# Editing an antibody against a DUF7352 protein

The target is a DUF7352 domain-containing protein from Actinomycetes.

Target sequence: MGETRTIYRSAIPVDDGQHVLDLTGPIVHVATRSEDYVEVWHIHNPGEPADARTFRVYGTGHPDVEGVHVGTAVTPSGRLVWHLMELGGERRG

Starting antibody Fv, numbered sequentially along each chain: VH: QVQLQQSGPELVRPGASVKMSCKASGYTFTSYEIHWVKQRPGQALEWIGMINPDSGKATLNQKFRGKATLNVDKSSNTAYMQLSSLTSEDSAVYYCARLNTPRAYWGQGTTLTVSS VL: DIQMTQSPASLSASVGETVTITCRASENIDNQLTWYQQKQGKSPQLLVYNAKNLAEGVPSRFSGSGSGTQFSLKINSLQPEDFGGYFCQHEDGLTYTFGGGTKLEVK

In silico complex, binder last:
Amino acid sequence: MGETRTIYRSAIPVDDGQHVLDLTGPIVHVATRSEDYVEVWHIHNPGEPADARTFRVYGTGHPDVEGVHVGTAVTPSGRLVWHLMELGGERRG
Amino acid sequence: QVQLQQSGPELVRPGASVKMSCKASGYTFTSYEIHWVKQRPGQALEWIGMINPDSGKATLNQKFRGKATLNVDKSSNTAYMQLSSLTSEDSAVYYCARLNTPRAYWGQGTTLTVSS
Amino acid sequence: DIQMTQSPASLSASVGETVTITCRASENIDNQLTWYQQKQGKSPQLLVYNAKNLAEGVPSRFSGSGSGTQFSLKINSLQPEDFGGYFCQHEDGLTYTFGGGTKLEVK
């Protein structure tokens, strides 16, 4: 057992674009300490190949929401709520 | 194979503007931000900013607001950086990069020389 | 914003020696620290991510350690190809910060 599973943090900027994270394990928490990005905690599995997973951040009331819900983050001000959605595999290219 | 191919060296006068390019291949261009980084001879790397090719939104280091402008052309898988009001302090190598982990990819650099 | 202080700025060593380069963050950054190697005349290459994970193809003589505010890169038994520049880097999702760099020179 030369490799240890660890929880790492990645960030996804809030914008109208898709974002890819190269992950080796599941997402365990979504939150934020910023108005401008969403934070994603995930299990890192050393030795596992990274899987390119595609995400988009939506605000409450945004139209045309796609994908599977991953988590929701309330910003530090409490004024904004961001919803993280994972887009399907075939949409990753 | 992921590759970022940058435009060739530039020699320009003070006060001019320059536009350099970074052509991406080997991956889905719109999936990852393109970063720009400055390095003067013998000095540290300095982050200029990034652009999301899907949305076209740029985020700049405060130091480079008003100096650098970032754009993309999705149809050619190319990112661009324009530098304005050039001075000798702008003479440097400029890199584009995809700074994601566990794999990061850097272009070969574009050398800018600002000479009177 | 977060400051990254890297030391030493330059270091002379012989092939076969072991060296350590340090990077300090102005506040807690957990393990979100990246190391790059830059050989003279070349673009940077990823060496270590998340403080301790070696990038693909990096020899096991390199090791990263640390968390919080203090981080180290250790190179055991230096080889001729290890001489060059080393930079630490942090990012918070929006802004990216590099350390001042370390030039590792042959003695």

All structures here are modelled, and every statement about binding is a prediction drawn from them, not a measurement.

## H:N52D

Problem: H: and L: mark the antibody's heavy and light chains; unprefixed residues are the target's. In CDR-H2, H:Asn52 hydrogen-bonds to Asp15, His19 and the Gln18 backbone. What happens with aspartate there?

Solution: Predicted affinity is far lower, and the complex cannot be modelled reliably. Aspartate probably costs a hydrogen-bond donor while placing negative charge beside Asp15. The starting design remains the incumbent.

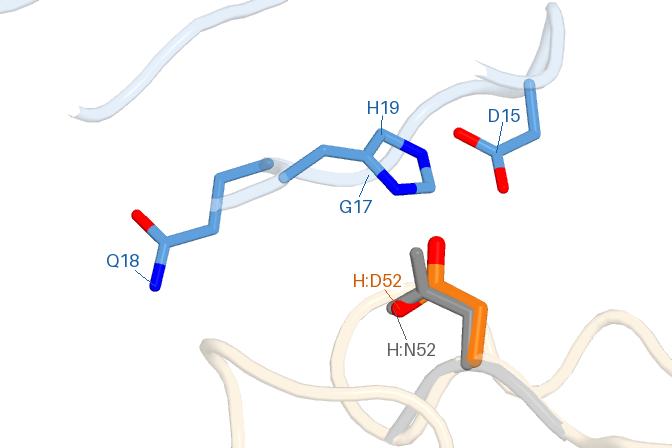
H:N52D overlaid on the starting pose near Asp15, Gln18 and His19, with the old side chain gray, the new one orange and target residues blue. In every panel, a dashed line is a polar contact in that particular model; some don't hold up in repeat predictions, and the text doesn't count them.

## H:Y32N/L:N31V/L:N50S/L:N53F

Problem: H:Tyr32 in CDR-H1 rests against Val20 and Asp22 and hydrogen-bonds to the latter. L:Asn31 and L:Asn50 touch Tyr8, while L:Asn53 hydrogen-bonds to it. How does replacing all four fare?

Solution: The calculation strongly disfavors the design and finds no dependable pose. Both patches may suffer, but no single edit can be blamed.

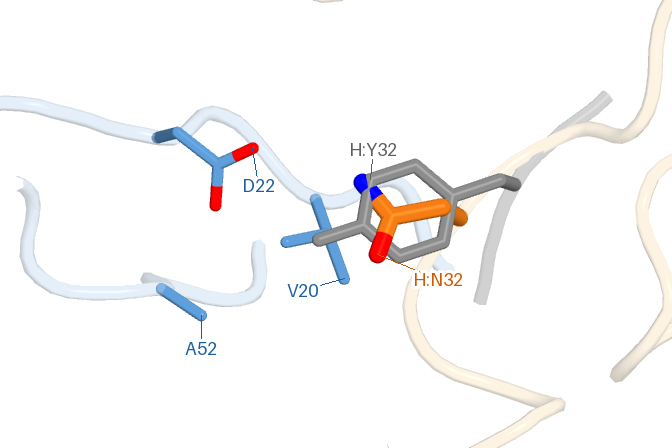
H:Y32N beside Val20, Asp22 and Ala52.

## H:Y32F/L:N31L

Problem: Phenylalanine keeps the ring of H:Tyr32 without the hydroxyl that can bond to Asp22. Leucine makes L:Asn31, against Tyr8 in CDR-L1, nonpolar. What is their joint effect?

Solution: The pair is expected to reduce affinity sharply, and its placement is uncertain. Losing the Asp22 bond is a plausible cause, though the leucine could also contribute.

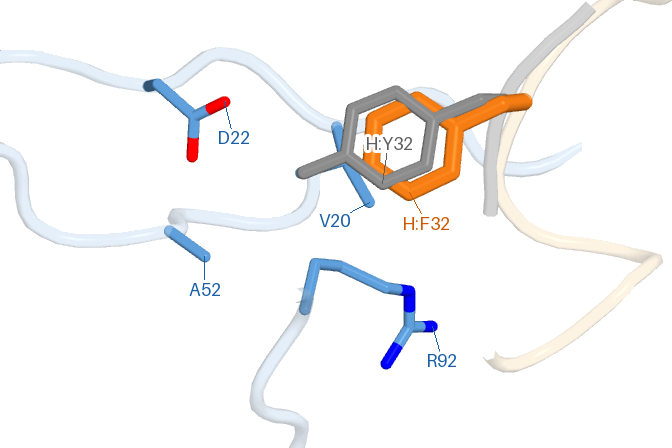
H:Y32F with Val20, Asp22, Ala52 and Arg92.

## L:D30E

Problem: L:Asp30 in CDR-L1 has no lasting contact with the target. What does a longer acid do?

Solution: The edit is computed to be favorable, and this design becomes the incumbent. L:Glu30 forms a salt bridge with Arg33, presumably because the extra methylene brings its charge within reach. L:Tyr49 also comes to touch His44, and L:Leu94 meets Pro13.

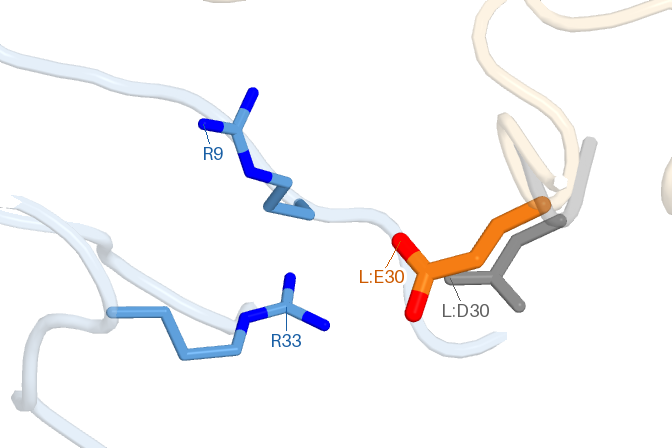
L:D30E near Arg9 and Arg33.

## H:S55E

Problem: H:Ser55 in CDR-H2 hydrogen-bonds to the Asp15 backbone. How does glutamate suit this spot?

Solution: The predicted effect is strongly negative, with no trustworthy pose. A larger, charged side chain is probably repelled by a loop already carrying Asp15 and Asp16.

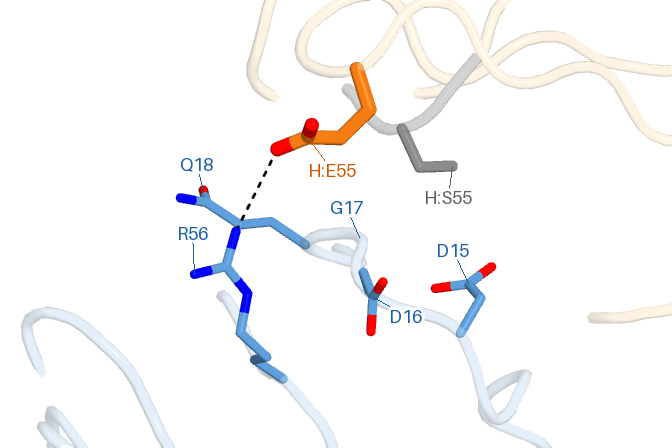
H:S55E beside Asp15, Asp16, Gly17, Gln18 and Arg56.

## H:Y32F/H:D54N

Problem: H:Tyr32 touches Val20 and bonds to Asp22. H:Asp54 lies against Gly17 and Gln18, bonds to the Gln18 backbone and pairs with Arg56. What follows from removing the hydroxyl and the charge?

Solution: Predicted affinity is much lower, and no pose is convincing. The Asp22 bond and the Arg56 salt bridge would both go, and either might matter.

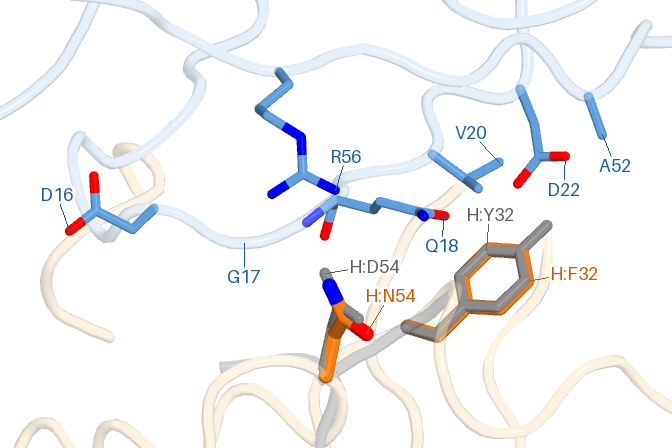
H:Y32F/H:D54N overlaid on the incumbent's pose, with Gly17, Gln18, Val20, Asp22 and Arg56.

## H:S31T/H:N100K

Problem: H:Ser31 sits against Val20, and their backbones share a hydrogen bond. H:Asn100 in CDR-H3 only grazes Val20 and Asp22. How do threonine and lysine compare?

Solution: The design is disfavored by the calculation. H:Thr31 still touches Val20 but lacks the backbone bond, and H:Lys100 merely brushes Val20, Leu21 and Asp22. H:Pro102 leaves Ala50 and L:Leu94 leaves Pro13, suggesting that the pair loosens the fit.

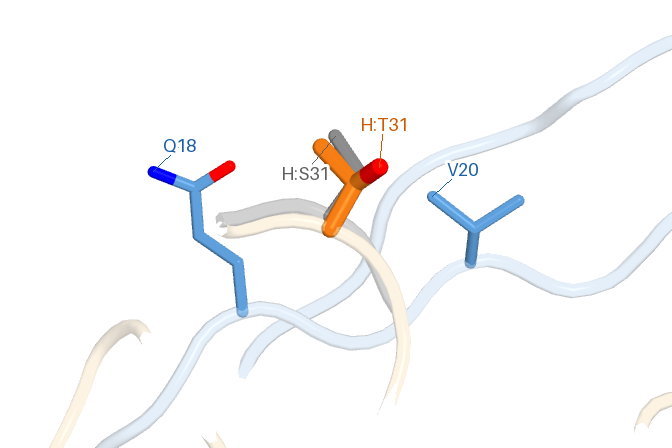
H:S31T next to Gln18 and Val20.

## H:N100Q/L:N31V/L:Q32E/L:E91Q

Problem: H:Asn100 hardly reaches Val20 and Asp22, and L:Asn31 touches Tyr8. L:Gln32 lies along Arg9 and hydrogen-bonds to it, while L:Glu91 in CDR-L3 skims that arginine. What do these edits do together?

Solution: They are expected to enhance affinity, and all four pass into the new incumbent. H:Gln100 bonds to the backbones of Val20 and Asp22 and packs against Leu21 and Asp22. L:Glu32 makes a salt bridge with Arg9, L:Val31 stays on Tyr8, and L:Gln91 brushes Ala11.

Longer reach and a better-placed charge may explain the gain, though the edits cannot be credited separately here. It comes despite the loss of the L:Glu30 bridge to Arg33 and the L:Asp92 backbone bond to Arg9.

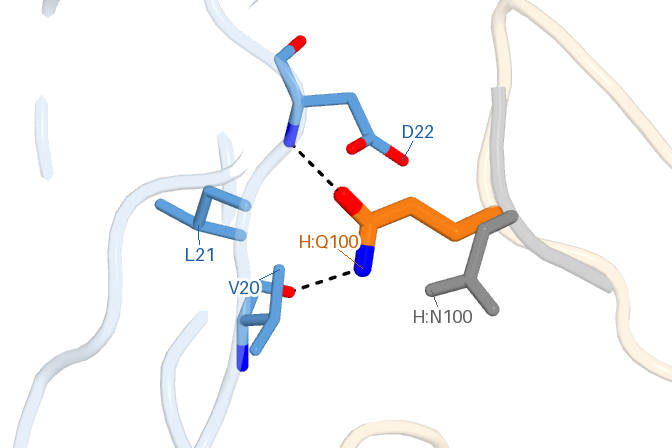
H:N100Q alongside Val20, Leu21 and Asp22.

## H:E33P/L:T95I

Problem: H:Glu33 in CDR-H1 hydrogen-bonds to His19 but sits near the like charge of Asp15. L:Thr95 in CDR-L3 makes no persistent target contact. What happens when both become nonpolar?

Solution: Predicted affinity is higher, so the incumbent takes on both edits. Neither new residue holds the target steadily, though H:Asp54 gains contact with Gly17. Relief of repulsion from Asp15 may outweigh the lost His19 bond, but the isoleucine's share is unknown.

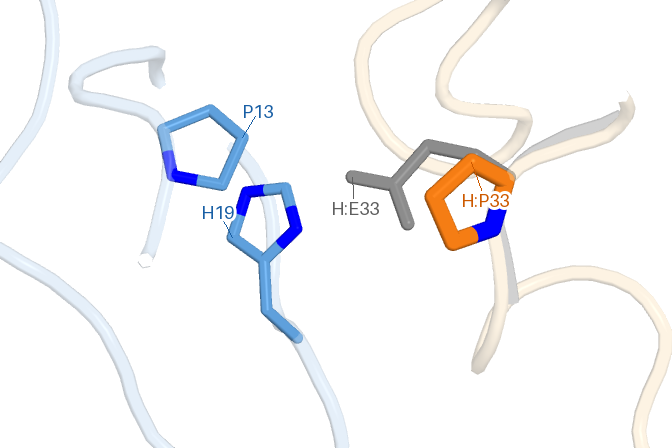
H:E33P near Pro13 and His19.

## L:N50F

Problem: L:Asn50 in CDR-L2 leans on Tyr8. What difference does an aromatic ring make?

Solution: The predicted effect is about neutral, and the incumbent stays. L:Phe50 also leans on Tyr8, so the added bulk appears to fit without offering much. H:Gln100 shifts its Asp22 bond from backbone to side chain.

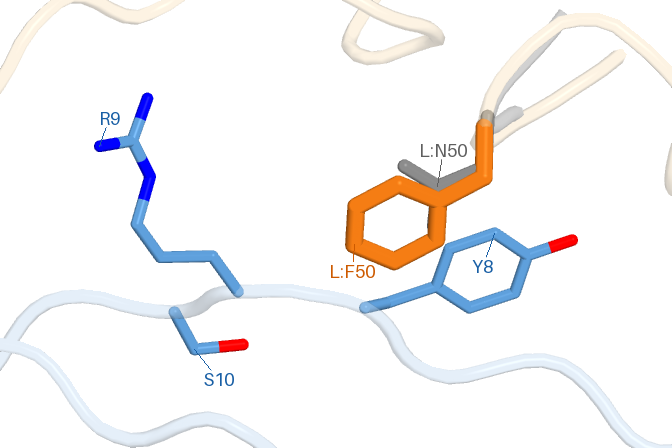
L:N50F beside Tyr8, Arg9 and Ser10.

## H:Q100K

Problem: H:Gln100 bonds to the Val20 and Asp22 backbones and touches Leu21. With acidic Asp22 nearby, how does lysine fare?

Solution: The edit is computed to be unfavorable. H:Lys100 keeps only the Val20 backbone bond and forms no salt bridge; a new bond from L:Asn53 to His44 does not compensate. Glutamine's amide can both donate and accept hydrogen bonds, which probably suits exposed backbone better than lysine's donor-only tip.

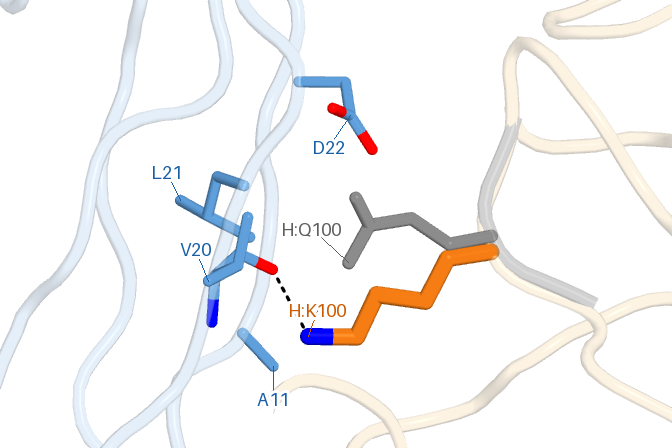
H:Q100K with Ala11, Val20, Leu21 and Asp22.

## H:D54S/H:Q100V/L:E32Q/L:N50I

Problem: H:Asp54 touches Gly17 and bonds to the Gln18 backbone, and H:Gln100 holds the stretch from Val20 to Asp22. L:Glu32 pairs with Arg9, and L:Asn50 meets Tyr8. What is the result of changing them all?

Solution: Predicted affinity is far lower, and the model settles on no reliable arrangement. Valine cannot make glutamine's side-chain bonds and a neutral amide cannot form the Arg9 salt bridge, so several losses may add up.

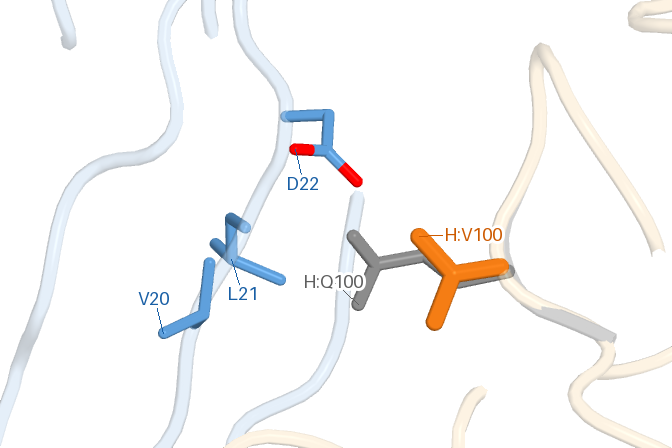
H:Q100V overlaid on the incumbent's pose beside Val20, Leu21 and Asp22.

## H:Y32N

Problem: H:Tyr32 covers Val20 and Asp22 and hydrogen-bonds to the aspartate. What does asparagine do as the only edit?

Solution: The calculation disfavors it heavily. H:Asn32 bonds to the Val20 backbone but gives up the tyrosine's contacts. H:Ser55 lets go of Asp15 and H:Gln100 of Leu21, although H:Asp54 regains Arg56. Asparagine seems too small to supply both the ring's packing and the hydroxyl's reach.

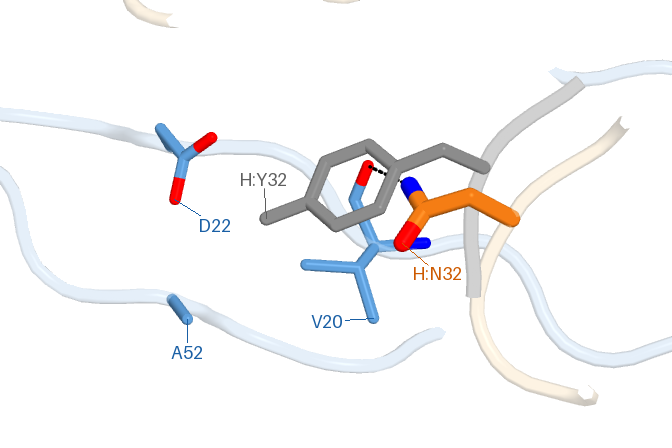
H:Y32N near Val20, Asp22 and Ala52.

## H:Q100F/L:L94A

Problem: H:Gln100 combines backbone bonds to Val20 and Asp22 with contact at Leu21. L:Leu94 in CDR-L3 nestles against Pro13 and Tyr37. How do a ring at the first and a methyl at the second perform?

Solution: The predicted effect is large and negative. H:Phe100 retains only Leu21, L:Ala94 only Pro13, and H:Tyr32 loses hold of Asp22. New contacts from H:Met50 and H:Asn52 apparently cannot offset this, and either edit may be responsible.

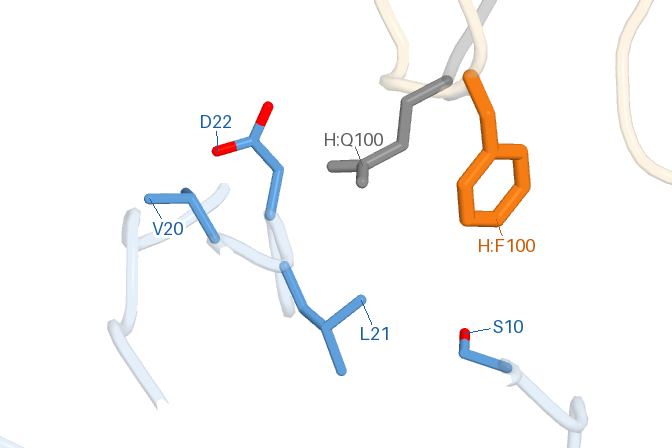
H:Q100F with Ser10, Val20, Leu21 and Asp22.

## L:E32Q

Problem: L:Glu32 lies along Arg9 and forms a salt bridge with it. What does returning to glutamine change?

Solution: The edit is expected to reduce affinity. L:Gln32 still packs against Arg9 and bonds to its backbone, but the salt bridge is gone. Since the side chains are nearly the same shape, the charge is probably what helps.

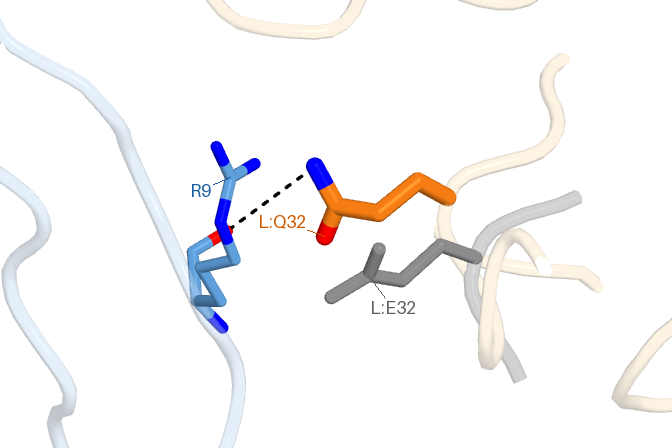
L:E32Q beside Arg9.

## H:S31L/H:Y32H/H:S55Q/L:Y49T

Problem: H:Ser31 bonds backbone to backbone with Val20, H:Tyr32 holds Val20 and Asp22, and H:Ser55 now touches and bonds to Asp15. L:Tyr49, in the framework, rests on His44. How does this set of replacements compare?

Solution: The combination is computed to be unfavorable. H:Leu31 touches Gln18 and Val20 without the backbone bond, and H:His32 keeps only Val20. H:Gln55 moves to Asp16, L:Thr49 falls short of His44, and H:Gln100 loses Leu21 and the Asp22 backbone. The weakened grip around Val20 and Asp22 may be the cause, though no edit is isolated.

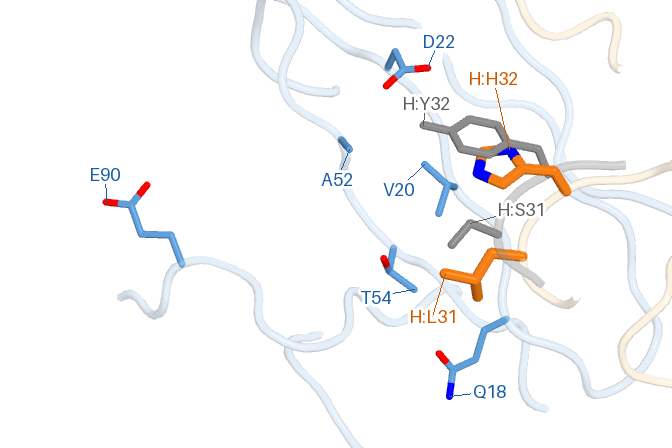
H:S31L/H:Y32H near Gln18, Val20, Asp22 and Ala52.

## L:Y49L

Problem: The ring of L:Tyr49 meets His44. What happens with leucine instead?

Solution: Predicted affinity is essentially unchanged, and the incumbent is kept. L:Leu49 has no stable target contact, suggesting that touching His44 adds little. H:Gln100 also loses Leu21 and its Asp22 backbone bond; the contacts do not explain why this costs so little.

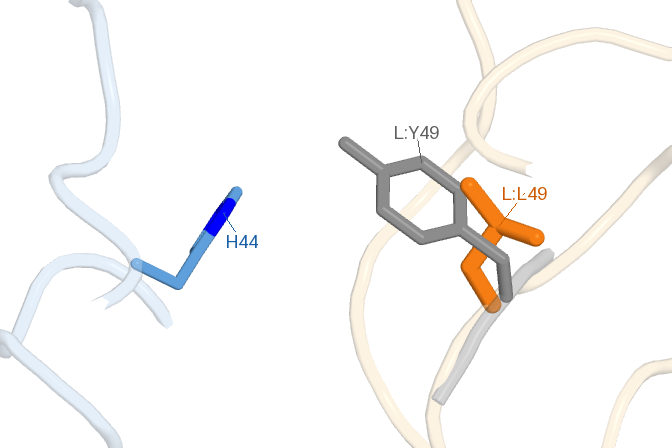
L:Y49L next to His44.

## What this target wants from a binder

The best design carries H:E33P/H:N100Q/L:D30E/L:N31V/L:Q32E/L:E91Q/L:T95I. Its predicted affinity is far higher than the starting antibody's, and its interface is modelled with confidence.

Final sequence: VH: QVQLQQSGPELVRPGASVKMSCKASGYTFTSYPIHWVKQRPGQALEWIGMINPDSGKATLNQKFRGKATLNVDKSSNTAYMQLSSLTSEDSAVYYCARLQTPRAYWGQGTTLTVSS VL: DIQMTQSPASLSASVGETVTITCRASENIEVELTWYQQKQGKSPQLLVYNAKNLAEGVPSRFSGSGSGTQFSLKINSLQPEDFGGYFCQHQDGLIYTFGGGTKLEVK

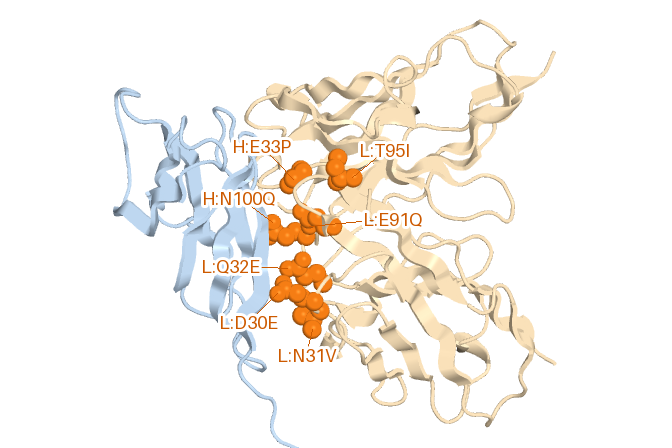
The whole final complex, with the target pale blue, the antibody pale orange and side chains that differ from the start as orange spheres.

Along the strand bearing Val20, the predictions favor tyrosine at H:32 for packing and a bond to Asp22, and glutamine at H:100 for backbone hydrogen bonds. Serine at H:31 preserves its own backbone bond to Val20, which both larger replacements lack in designs with other edits.

Around Asp15, they favor small, neutral, polar residues at H:52 and H:55, and possibly no charge at H:33. H:Asp54 holds the Gln18 backbone, though it is never replaced alone.

On the light chain, they favor an acid at L:32 facing Arg9. Glutamate at L:30 is favored when introduced, although in the final model L:Asp92 pairs with Arg33. L:Val31, L:Asn50 and L:Asn53 meet Tyr8, and L:Leu94 covers Pro13 and Tyr37. Leucine at L:49 and phenylalanine at L:50 make little predicted difference.

The calculations argue most clearly against adding acids at H:52 or H:55, shrinking H:Tyr32, putting lysine at H:100 and neutralizing L:Glu32.